# Shaping a nanobody against a macrolide ABC transporter ATP-binding protein

The target is the ATP-binding protein of a macrolide ABC transporter. Its site spans helices, strands and loops, where aromatic and aliphatic side chains lie among charged and polar ones.

Target sequence: MIELKGVKKIYQMDHVKVAALRGIDLKIEEGEYVAIMGPSGSGKSTLMHIIGCLDRPTEGLYIFRNTPVHELTEEKLAEIRRDRVGFVFQNFNLLPRITARENVELPMIYKGIKAKERHQRAVELLRKVGLGARVNHKPTELSGGERQRVAIARALANEPDIILADEPTGNLDTKTEEEILKIFDQLWDEGKTIIVVTHDPEVAAHAKRIIHIRDGKIVD

Starting nanobody (VHH): ELQLVESGGGLVQAGGSLTVSCAASGRISDYDDVGWSRQAPGKERELVAGILINGILYYADSVKGRFTISRDNAKNTLYLQMNSLKPEDTAMYYCAAAPGGQFYALFSGVGAYWGQGTQVTVSG

The predicted pose of the binder on its target:
Amino acid sequence: MIELKGVKKIYQMDHVKVAALRGIDLKIEEGEYVAIMGPSGSGKSTLMHIIGCLDRPTEGLYIFRNTPVHELTEEKLAEIRRDRVGFVFQNFNLLPRITARENVELPMIYKGIKAKERHQRAVELLRKVGLGARVNHKPTELSGGERQRVAIARALANEPDIILADEPTGNLDTKTEEEILKIFDQLWDEGKTIIVVTHDPEVAAHAKRIIHIRDGKIVD
Amino acid sequence: ELQLVESGGGLVQAGGSLTVSCAASGRISDYDDVGWSRQAPGKERELVAGILINGILYYADSVKGRFTISRDNAKNTLYLQMNSLKPEDTAMYYCAAAPGGQFYALFSGVGAYWGQGTQVTVSG
């Protein structure tokens, strides 16, 4: 599914170069549940952004389903982000003044899916995450756990190849955290490829493979 | 590295009009989403208007029919025309560009370029 070979990411900041990634070699197969663990400043978020095609490597190779992503035009990268990657964020990133259903529809609007079809799929996805009774509620009427369930449904909307989650329980209490992690477990059981970025060992323990990153490198 | 600078904010009476502008230091990719967000004191930042890839337009319900987003690629400039202004439109207005395909990135900051904002104050 995903293959990184010698991936570096270097930022130029005034008079200093900052090497956020210093040579990453990583292979993730379809259907894996992987946690990327590391402290603040380790490069874990930079790695997630490169995998998600939000940013490009400075050096190295990135192959996604036999596509050399490191060589793609901006147009092709946007298509991958739209069609192949679902994101789940710590702060949910929901539009607060539209409903849960309308939030789940956003990626499908982007893909040009017609209103009747995207409405039906959004409701179906919200039922799948346990929010069938709340499809017309706005995020301001939802708990943190309910907001994250909406965000997960939104991430699934375009039937992505991978789910990328950045600290997906970081703003939730322990009980709600377990409920959200159980949803990821269920998605993995269905054959989804899941990549979670976290600093929390208890979150990482749900993954079947843990990758440690420190100072821009994978460590043993 | 793309820089965005907002201008045109100020004080305006309720019912009035104002146009804010966002100048980019270079060409914004046709495969980026662009838009305007706002943040009132003590409130979360909200996406007000956007121009998505393929020309799809977004407007928040609170501004539909009153606000118009546009861009001038020759000038590398994004505009927000605000008509029939209300006191509740008072906020710091930020323009943003973000990699296309991540609709919500325009207000979340993930992978986005942001300006420093321009203040719009609507008095009754």

Numbering runs sequentially along each chain, without an antibody scheme. All structures and binding effects here come from computation rather than measurement.

At the start, the binder's CDR1 and CDR2 loops meet target Y110, while CDR3 reaches target R81, F87, F89 and L95. Each design makes replacements in the baseline, the best binder so far.

## CDR3 at the target's strands, and the flanking contacts

Compared with the baseline, does Q102G + Y104W improve predicted binding?

Yes, predicted binding improves. Binder Q102 packs against target R81 and F87 and hydrogen-bonds to the R81 backbone, whereas glycine only grazes target Y110. At 104, tryptophan keeps tyrosine's contacts with target F89 and R154 and adds F87 and N93. The pose shifts, bringing CDR2 against target L95 and I109 and taking binder Y31 off target E74 and E75. The broader ring may suit this aromatic patch, though either replacement could drive the gain. Both enter the baseline.

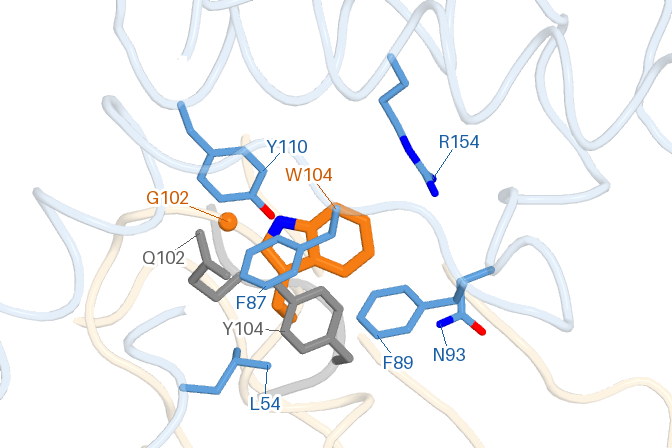
Q102G + Y104W near target F87, F89 and Y110, with the old binder overlaid on the new pose, old side chains gray, new ones orange and target residues blue. Only one of the repeated predictions is pictured each time, with dashes for its possible hydrogen bonds; the description keeps to bonds found in a majority of the models.

Is predicted binding lost with D33E + G111N?

Yes, it declines. Binder E33 keeps aspartate's hydrogen bond and packing with target Y110. N111 packs against and hydrogen-bonds to target E74, which glycine scarcely reaches. These contacts do not explain the decline, and the baseline stays.

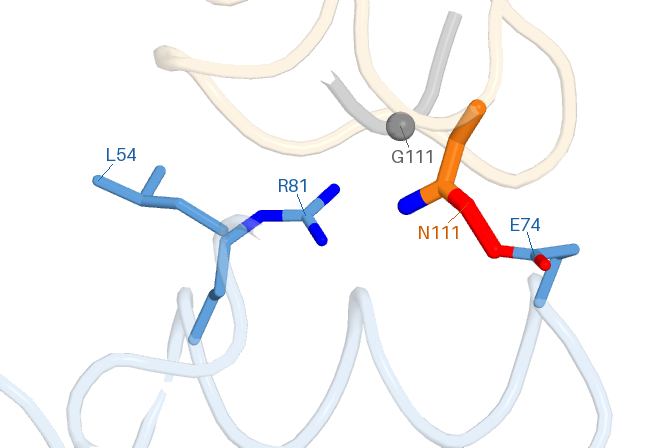
G111N beside target L54, E74 and R81.

## CDR3 between the target's helices and strands

Does Y58G + G101S + W104Q give better predicted affinity than the baseline?

No, far poorer predicted affinity, and no reliable pose emerges. In the baseline, binder Y58 rests on target L95, G101 skims the target's helices, and W104 covers target F87 and F89. Removing two rings plausibly costs hydrophobic packing, though the serine may also contribute.

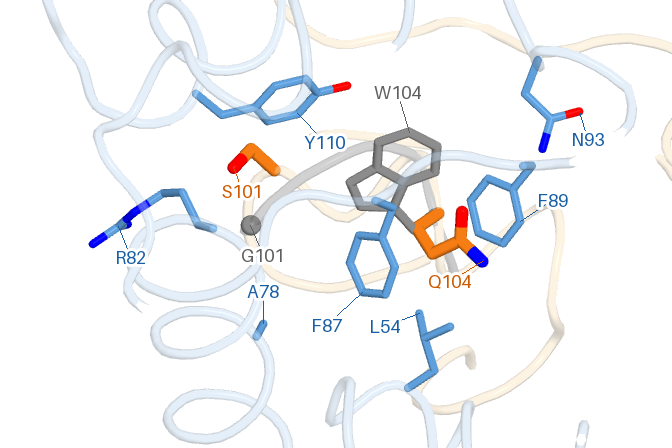
W104Q + G101S overlaid on the baseline pose, near target A78, F87 and F89.

Does the G100Q + F103L + G111V design improve on the baseline's modelled binding?

No, modelled binding falls sharply, and the binder cannot be placed with confidence. Baseline F103 lies against target L106 and Y110, while G100 brushes target A78 and G111 brushes target L54 and E74. Replacing the glycines may restrict the loop's shape, but that cannot be separated from losing the ring.

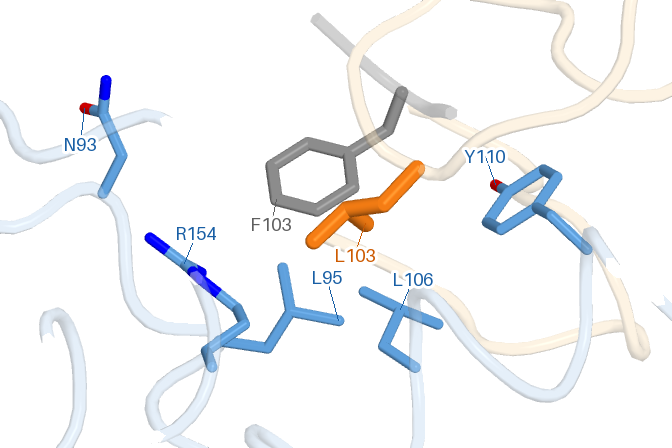
F103L overlaid on the baseline pose, near target L95, L106 and Y110.

Is binding expected to weaken with D33E + G101E?

Yes, a large decline is predicted, with no dependable pose. Baseline D33 hydrogen-bonds to target Y110, and G101 lightly touches target A78, R81, R82 and Y110. Glutamate might seem a match for those arginines, but the loop may depend on backbone angles that glycine adopts more easily. D33E could share the blame.

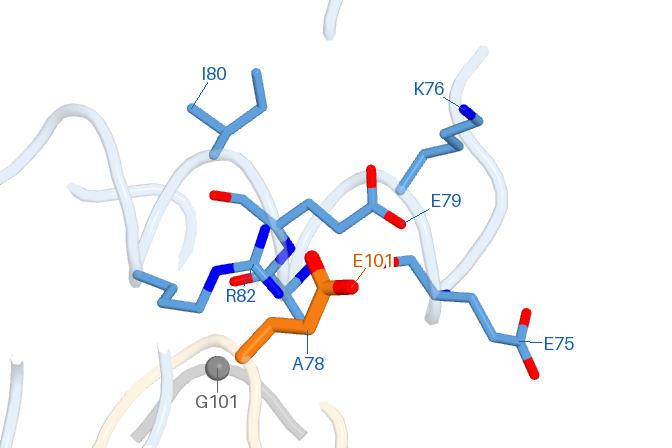
G101E overlaid on the baseline pose, near target A78, E79 and R82.

Does F103Q + W104R raise computed affinity above the baseline's?

No, computed affinity is much poorer, and the pose is uncertain. The design removes both the ring against target L106 and Y110 and the ring against target F87 and F89. Polar side chains probably cover these surfaces poorly, and arginine could also be repelled by target R154.

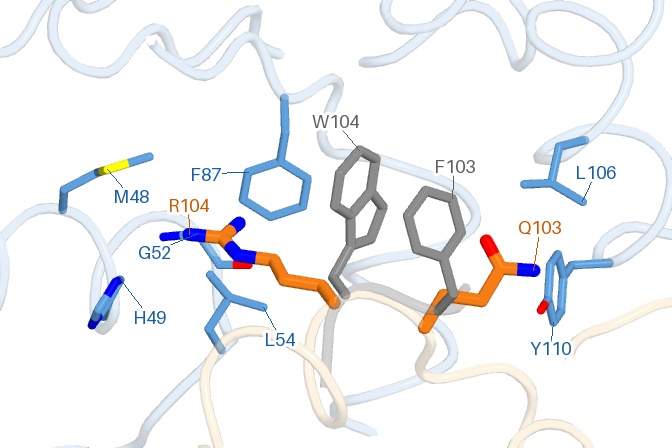
F103Q + W104R overlaid on the baseline pose, near target F87, L106 and Y110.

Relative to the baseline, is predicted binding improved by G101R + G102R?

No, it drops steeply, leaving no trustworthy pose. Both baseline glycines graze target Y110, and G101 also lies by target R81 and R82. Two long, positive side chains may crowd the loop and repel those arginines.

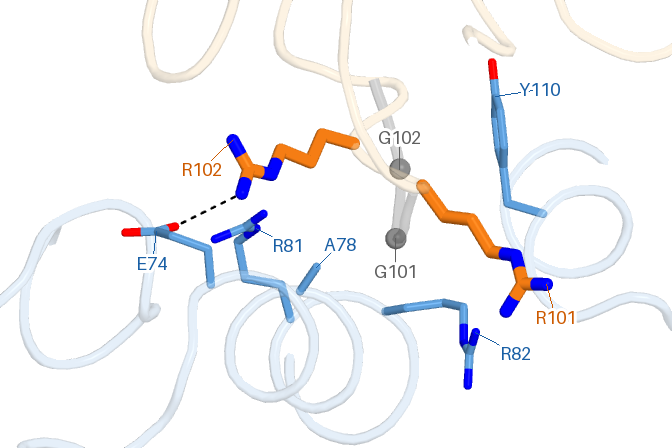
G101R + G102R with target R81, R82 and Y110.

Is modelled binding lost with Y58H + F103I?

Yes, it declines greatly, and no convincing placement is found. Baseline Y58 meets target L95, and F103 meets target L106 and Y110. Histidine is smaller and more polar than tyrosine, and isoleucine branches close to the backbone, so either might disturb the fit.

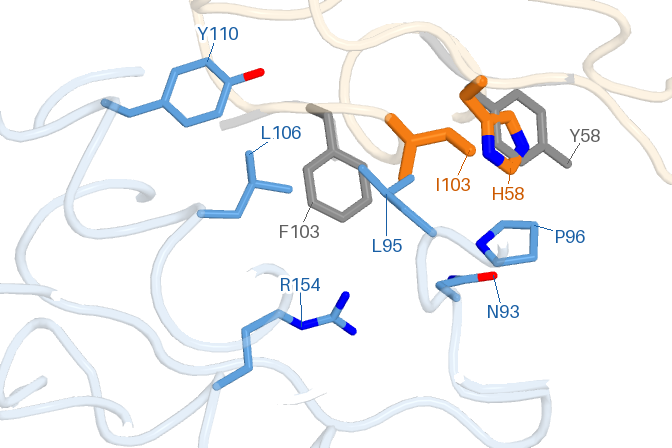
Y58H + F103I overlaid on the baseline pose, near target L95, P96, L106 and Y110.

Does P99F + F103G give better predicted affinity than the baseline?

Yes, better predicted affinity. Binder P99 contacts target E74, while phenylalanine spans E74 and E75, presumably along their nonpolar stems. G103 gives up target L106 and only brushes Y110. Elsewhere, binder K64 gains target R97 and binder Y113 gains target E74. The ring at 103 is thus dispensable in this pairing. Glycine may offer a flexibility that leucine, glutamine and isoleucine lack, although none is tested alone. Both replacements carry forward.

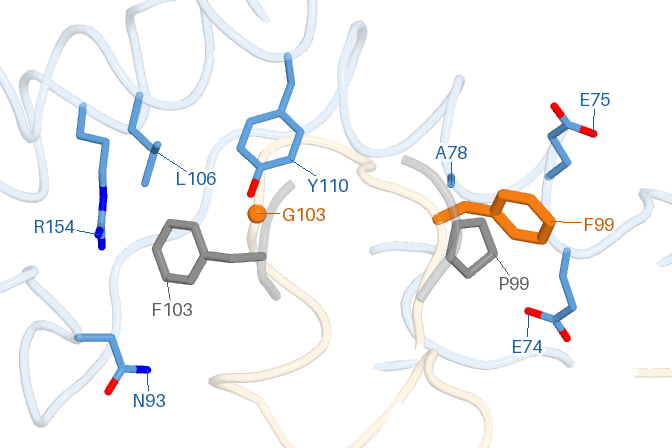
P99F + F103G with target E74, E75, L106 and Y110.

## Around target N93 and L95

Compared with the baseline, does Y59Q + F107R improve computed binding?

No, computed binding is far worse, with no reliable pose. Baseline Y59 hardly reaches target R97, whereas F107 sits against target N93 and L95. Putting a charge on that leucine is a plausible cause, though the effect of Y59Q is unknown. The baseline stays.

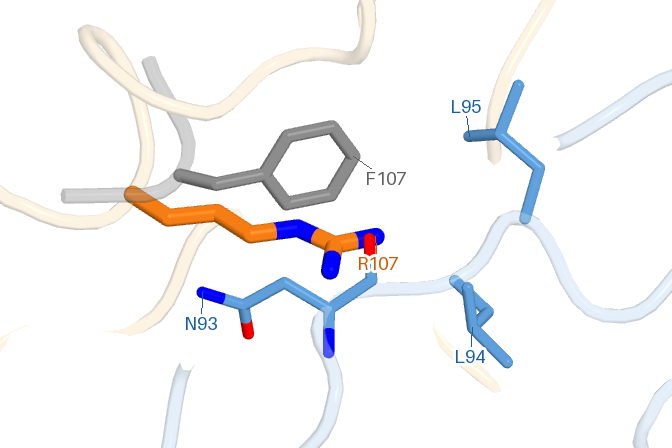
F107R overlaid on the baseline pose, near target N93, L94 and L95.

Is predicted binding lost with L52F + W104Y + S108E?

No, it is gained. Binder F52 keeps leucine's contact with target L95. Y104 holds target F87 and F89 but gives up tryptophan's contacts with P107 and R154. Where serine meets only target L54, E108 also lies against F89 and hydrogen-bonds to H49 and N93. Binder I56 gains target I98, and binder K64 leaves the like-charged target R97.

Glutamate's longer reach to polar partners may outweigh its closeness to the negative target D166, but the gain belongs to the three replacements together. All join the baseline.

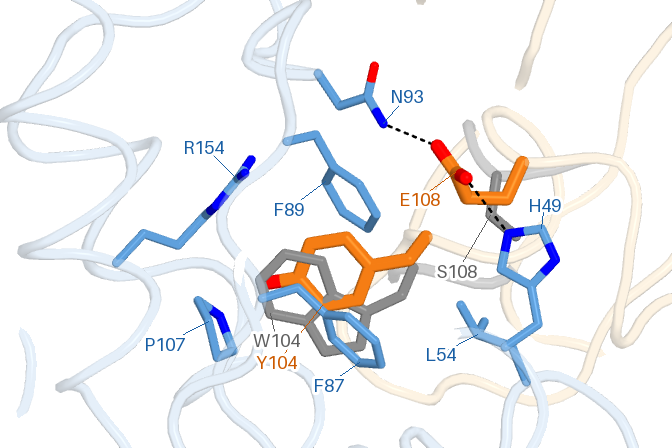
W104Y + S108E with target H49, F87, F89 and N93.

## CDR1 and CDR2 at target Y110

Does D32Y + I53V give better modelled affinity than the baseline?

No, much poorer modelled affinity. Binder D32 packs against target Y110, but tyrosine finds no stable contact, and the pose shifts. V53 retains isoleucine's partners, target I109 and Y110. This suggests that the bulky ring fits badly at 32, without clearing the shorter valine.

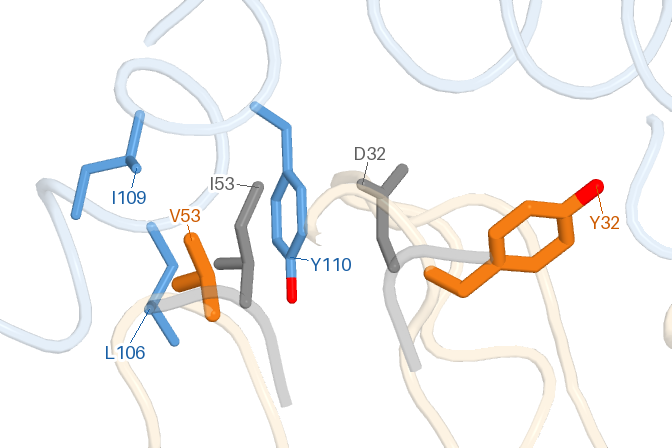
D32Y + I53V with target L106, I109 and Y110.

## Along CDR3, from target H49 to the E74 helix

Does the G101A + E108P design improve predicted binding over the baseline?

No, predicted binding declines sharply. Binder A101 turns a light touch on target R81 into packing. P108 keeps target L54 but loses F89 and the hydrogen bonds to H49 and N93. Proline's side chain cannot form those bonds, and both replacements may stiffen the loop.

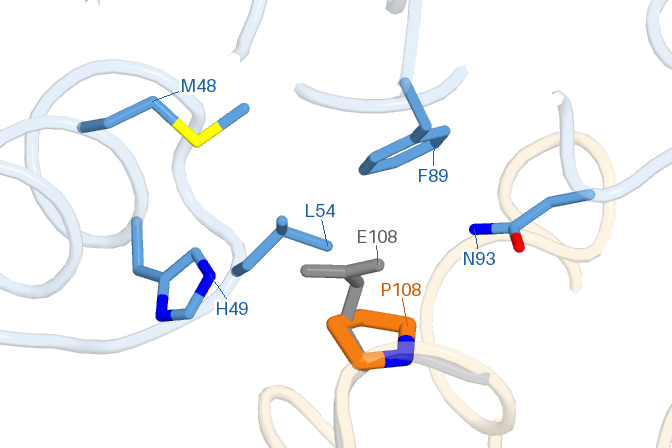
E108P with target H49, L54, F89 and N93.

Is computed binding lost with F107L + Y113K?

No, it is roughly preserved. Binder L107 meets target N93 and L95 as phenylalanine does, suggesting that an aliphatic side chain can serve here. K113 keeps tyrosine's packing against target E74 and adds a salt bridge, while binder E108 and V110 gain packing with target H49 and D55, respectively. The extra contacts bring no clear net benefit, so neither replacement is kept.

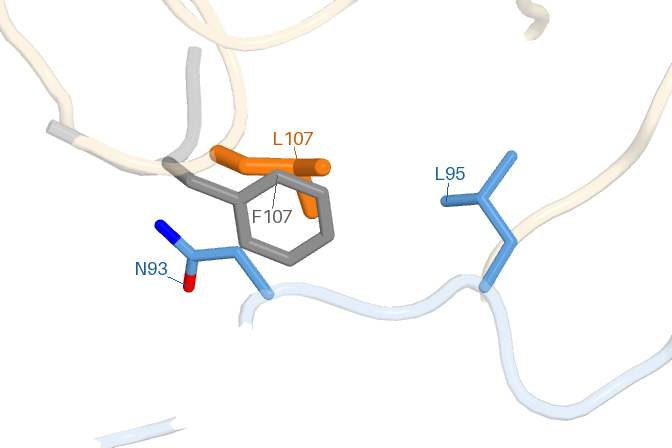
F107L beside target N93 and L95.

Does F99P + V110I give higher expected affinity than the baseline?

No, expected affinity is lower. Binder F99 packs along target E74 and E75, but proline only skims E74, A78 and R81. I110 keeps valine's partners, target H49 and L54, and binder L57 gains target R97. Lost packing at 99 seems the likelier cause.

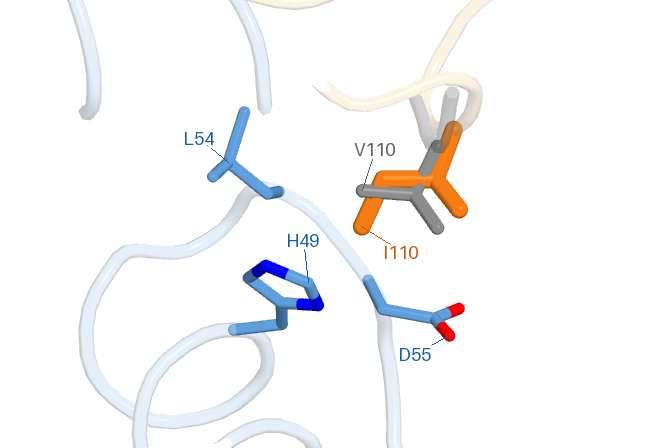
V110I beside target H49, L54 and D55.

Against the baseline, does L57I + G101Y improve modelled binding?

No, modelled binding declines. Binder position 57 scarcely contacts target R97 either way. Y101 trades glycine's light contacts for packing against target P107 and Y110, so the contacts alone do not explain the result. A backbone preference for glycine might.

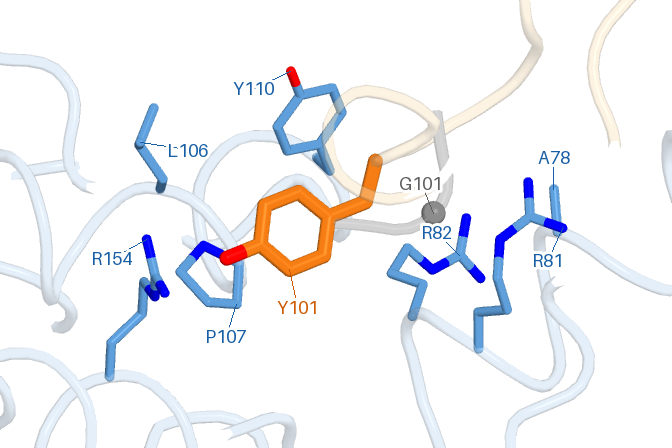
G101Y with target R81, P107 and Y110.

Is predicted binding lost with F99K + E108S + V110I?

Yes, and by a wide margin. Despite its complementary charge, binder K99 leaves target E74 and E75 and merely grazes A78 and R81. S108 loses the hydrogen bonds to target H49 and N93 and the packing against F89, keeping only a faint touch on L54. I110 adds target D55, and binder Y59 gains target R97, but the losses at 99 and 108 probably dominate. The baseline stays.

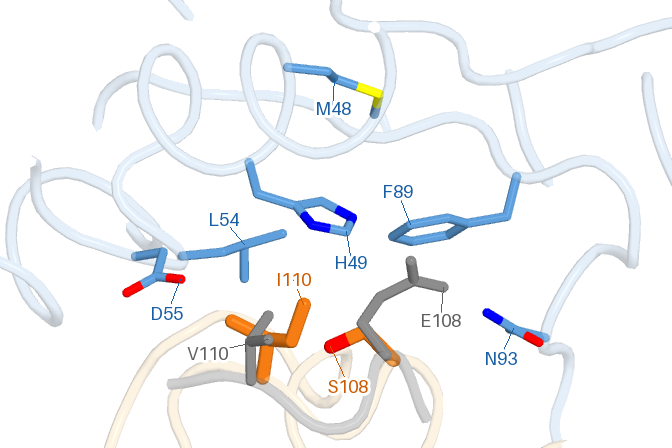
E108S + V110I with target H49, L54, D55 and N93.

## The whole interface

The best design is the baseline established by L52F + W104Y + S108E. It differs from the start by L52F + P99F + Q102G + F103G + S108E, with position 104 back at tyrosine. Its predicted binding is far better than the starting nanobody's, and its interface is modelled with confidence.

Final sequence: ELQLVESGGGLVQAGGSLTVSCAASGRISDYDDVGWSRQAPGKERELVAGIFINGILYYADSVKGRFTISRDNAKNTLYLQMNSLKPEDTAMYYCAAAFGGGGYALFEGVGAYWGQGTQVTVSG

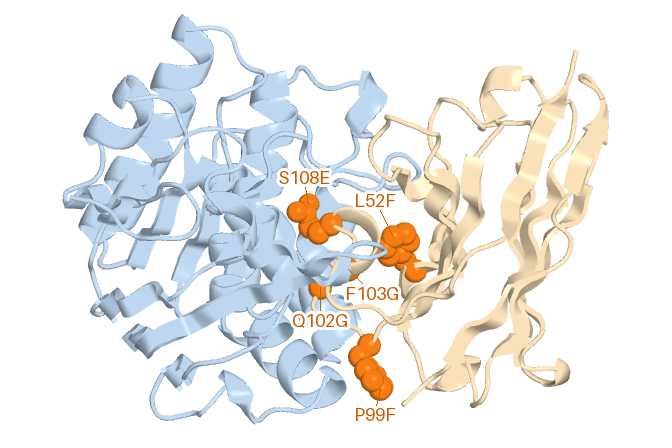
The final complex, with the target pale blue, the binder pale orange and side chains that differ from the start as orange spheres.

The predictions favor a CDR3 that combines hydrophobic packing with glycines, although every preference is inferred from combined replacements. They favor phenylalanine at binder 99 along target E74 and E75, tyrosine or tryptophan at 104 against target F87 and F89, and phenylalanine or leucine at 107 against target N93 and L95. Glutamate at 108 reaches target H49 and N93, while glycines at 101 to 103 probably let the loop turn.

Around these, binder V110 rests on target H49 and L54, and binder G111 forms a backbone hydrogen bond with that leucine. Binder D32, D33 and I53 gather at target Y110, and binder F52 and Y58 cover target L95.

The predictions argue against replacing binder G101, putting glutamine or arginine at 104, placing arginine at 107 or tyrosine at 32, and giving up F99 or E108. An added hydrogen bond or salt bridge to target E74 is no assurance of better predicted binding.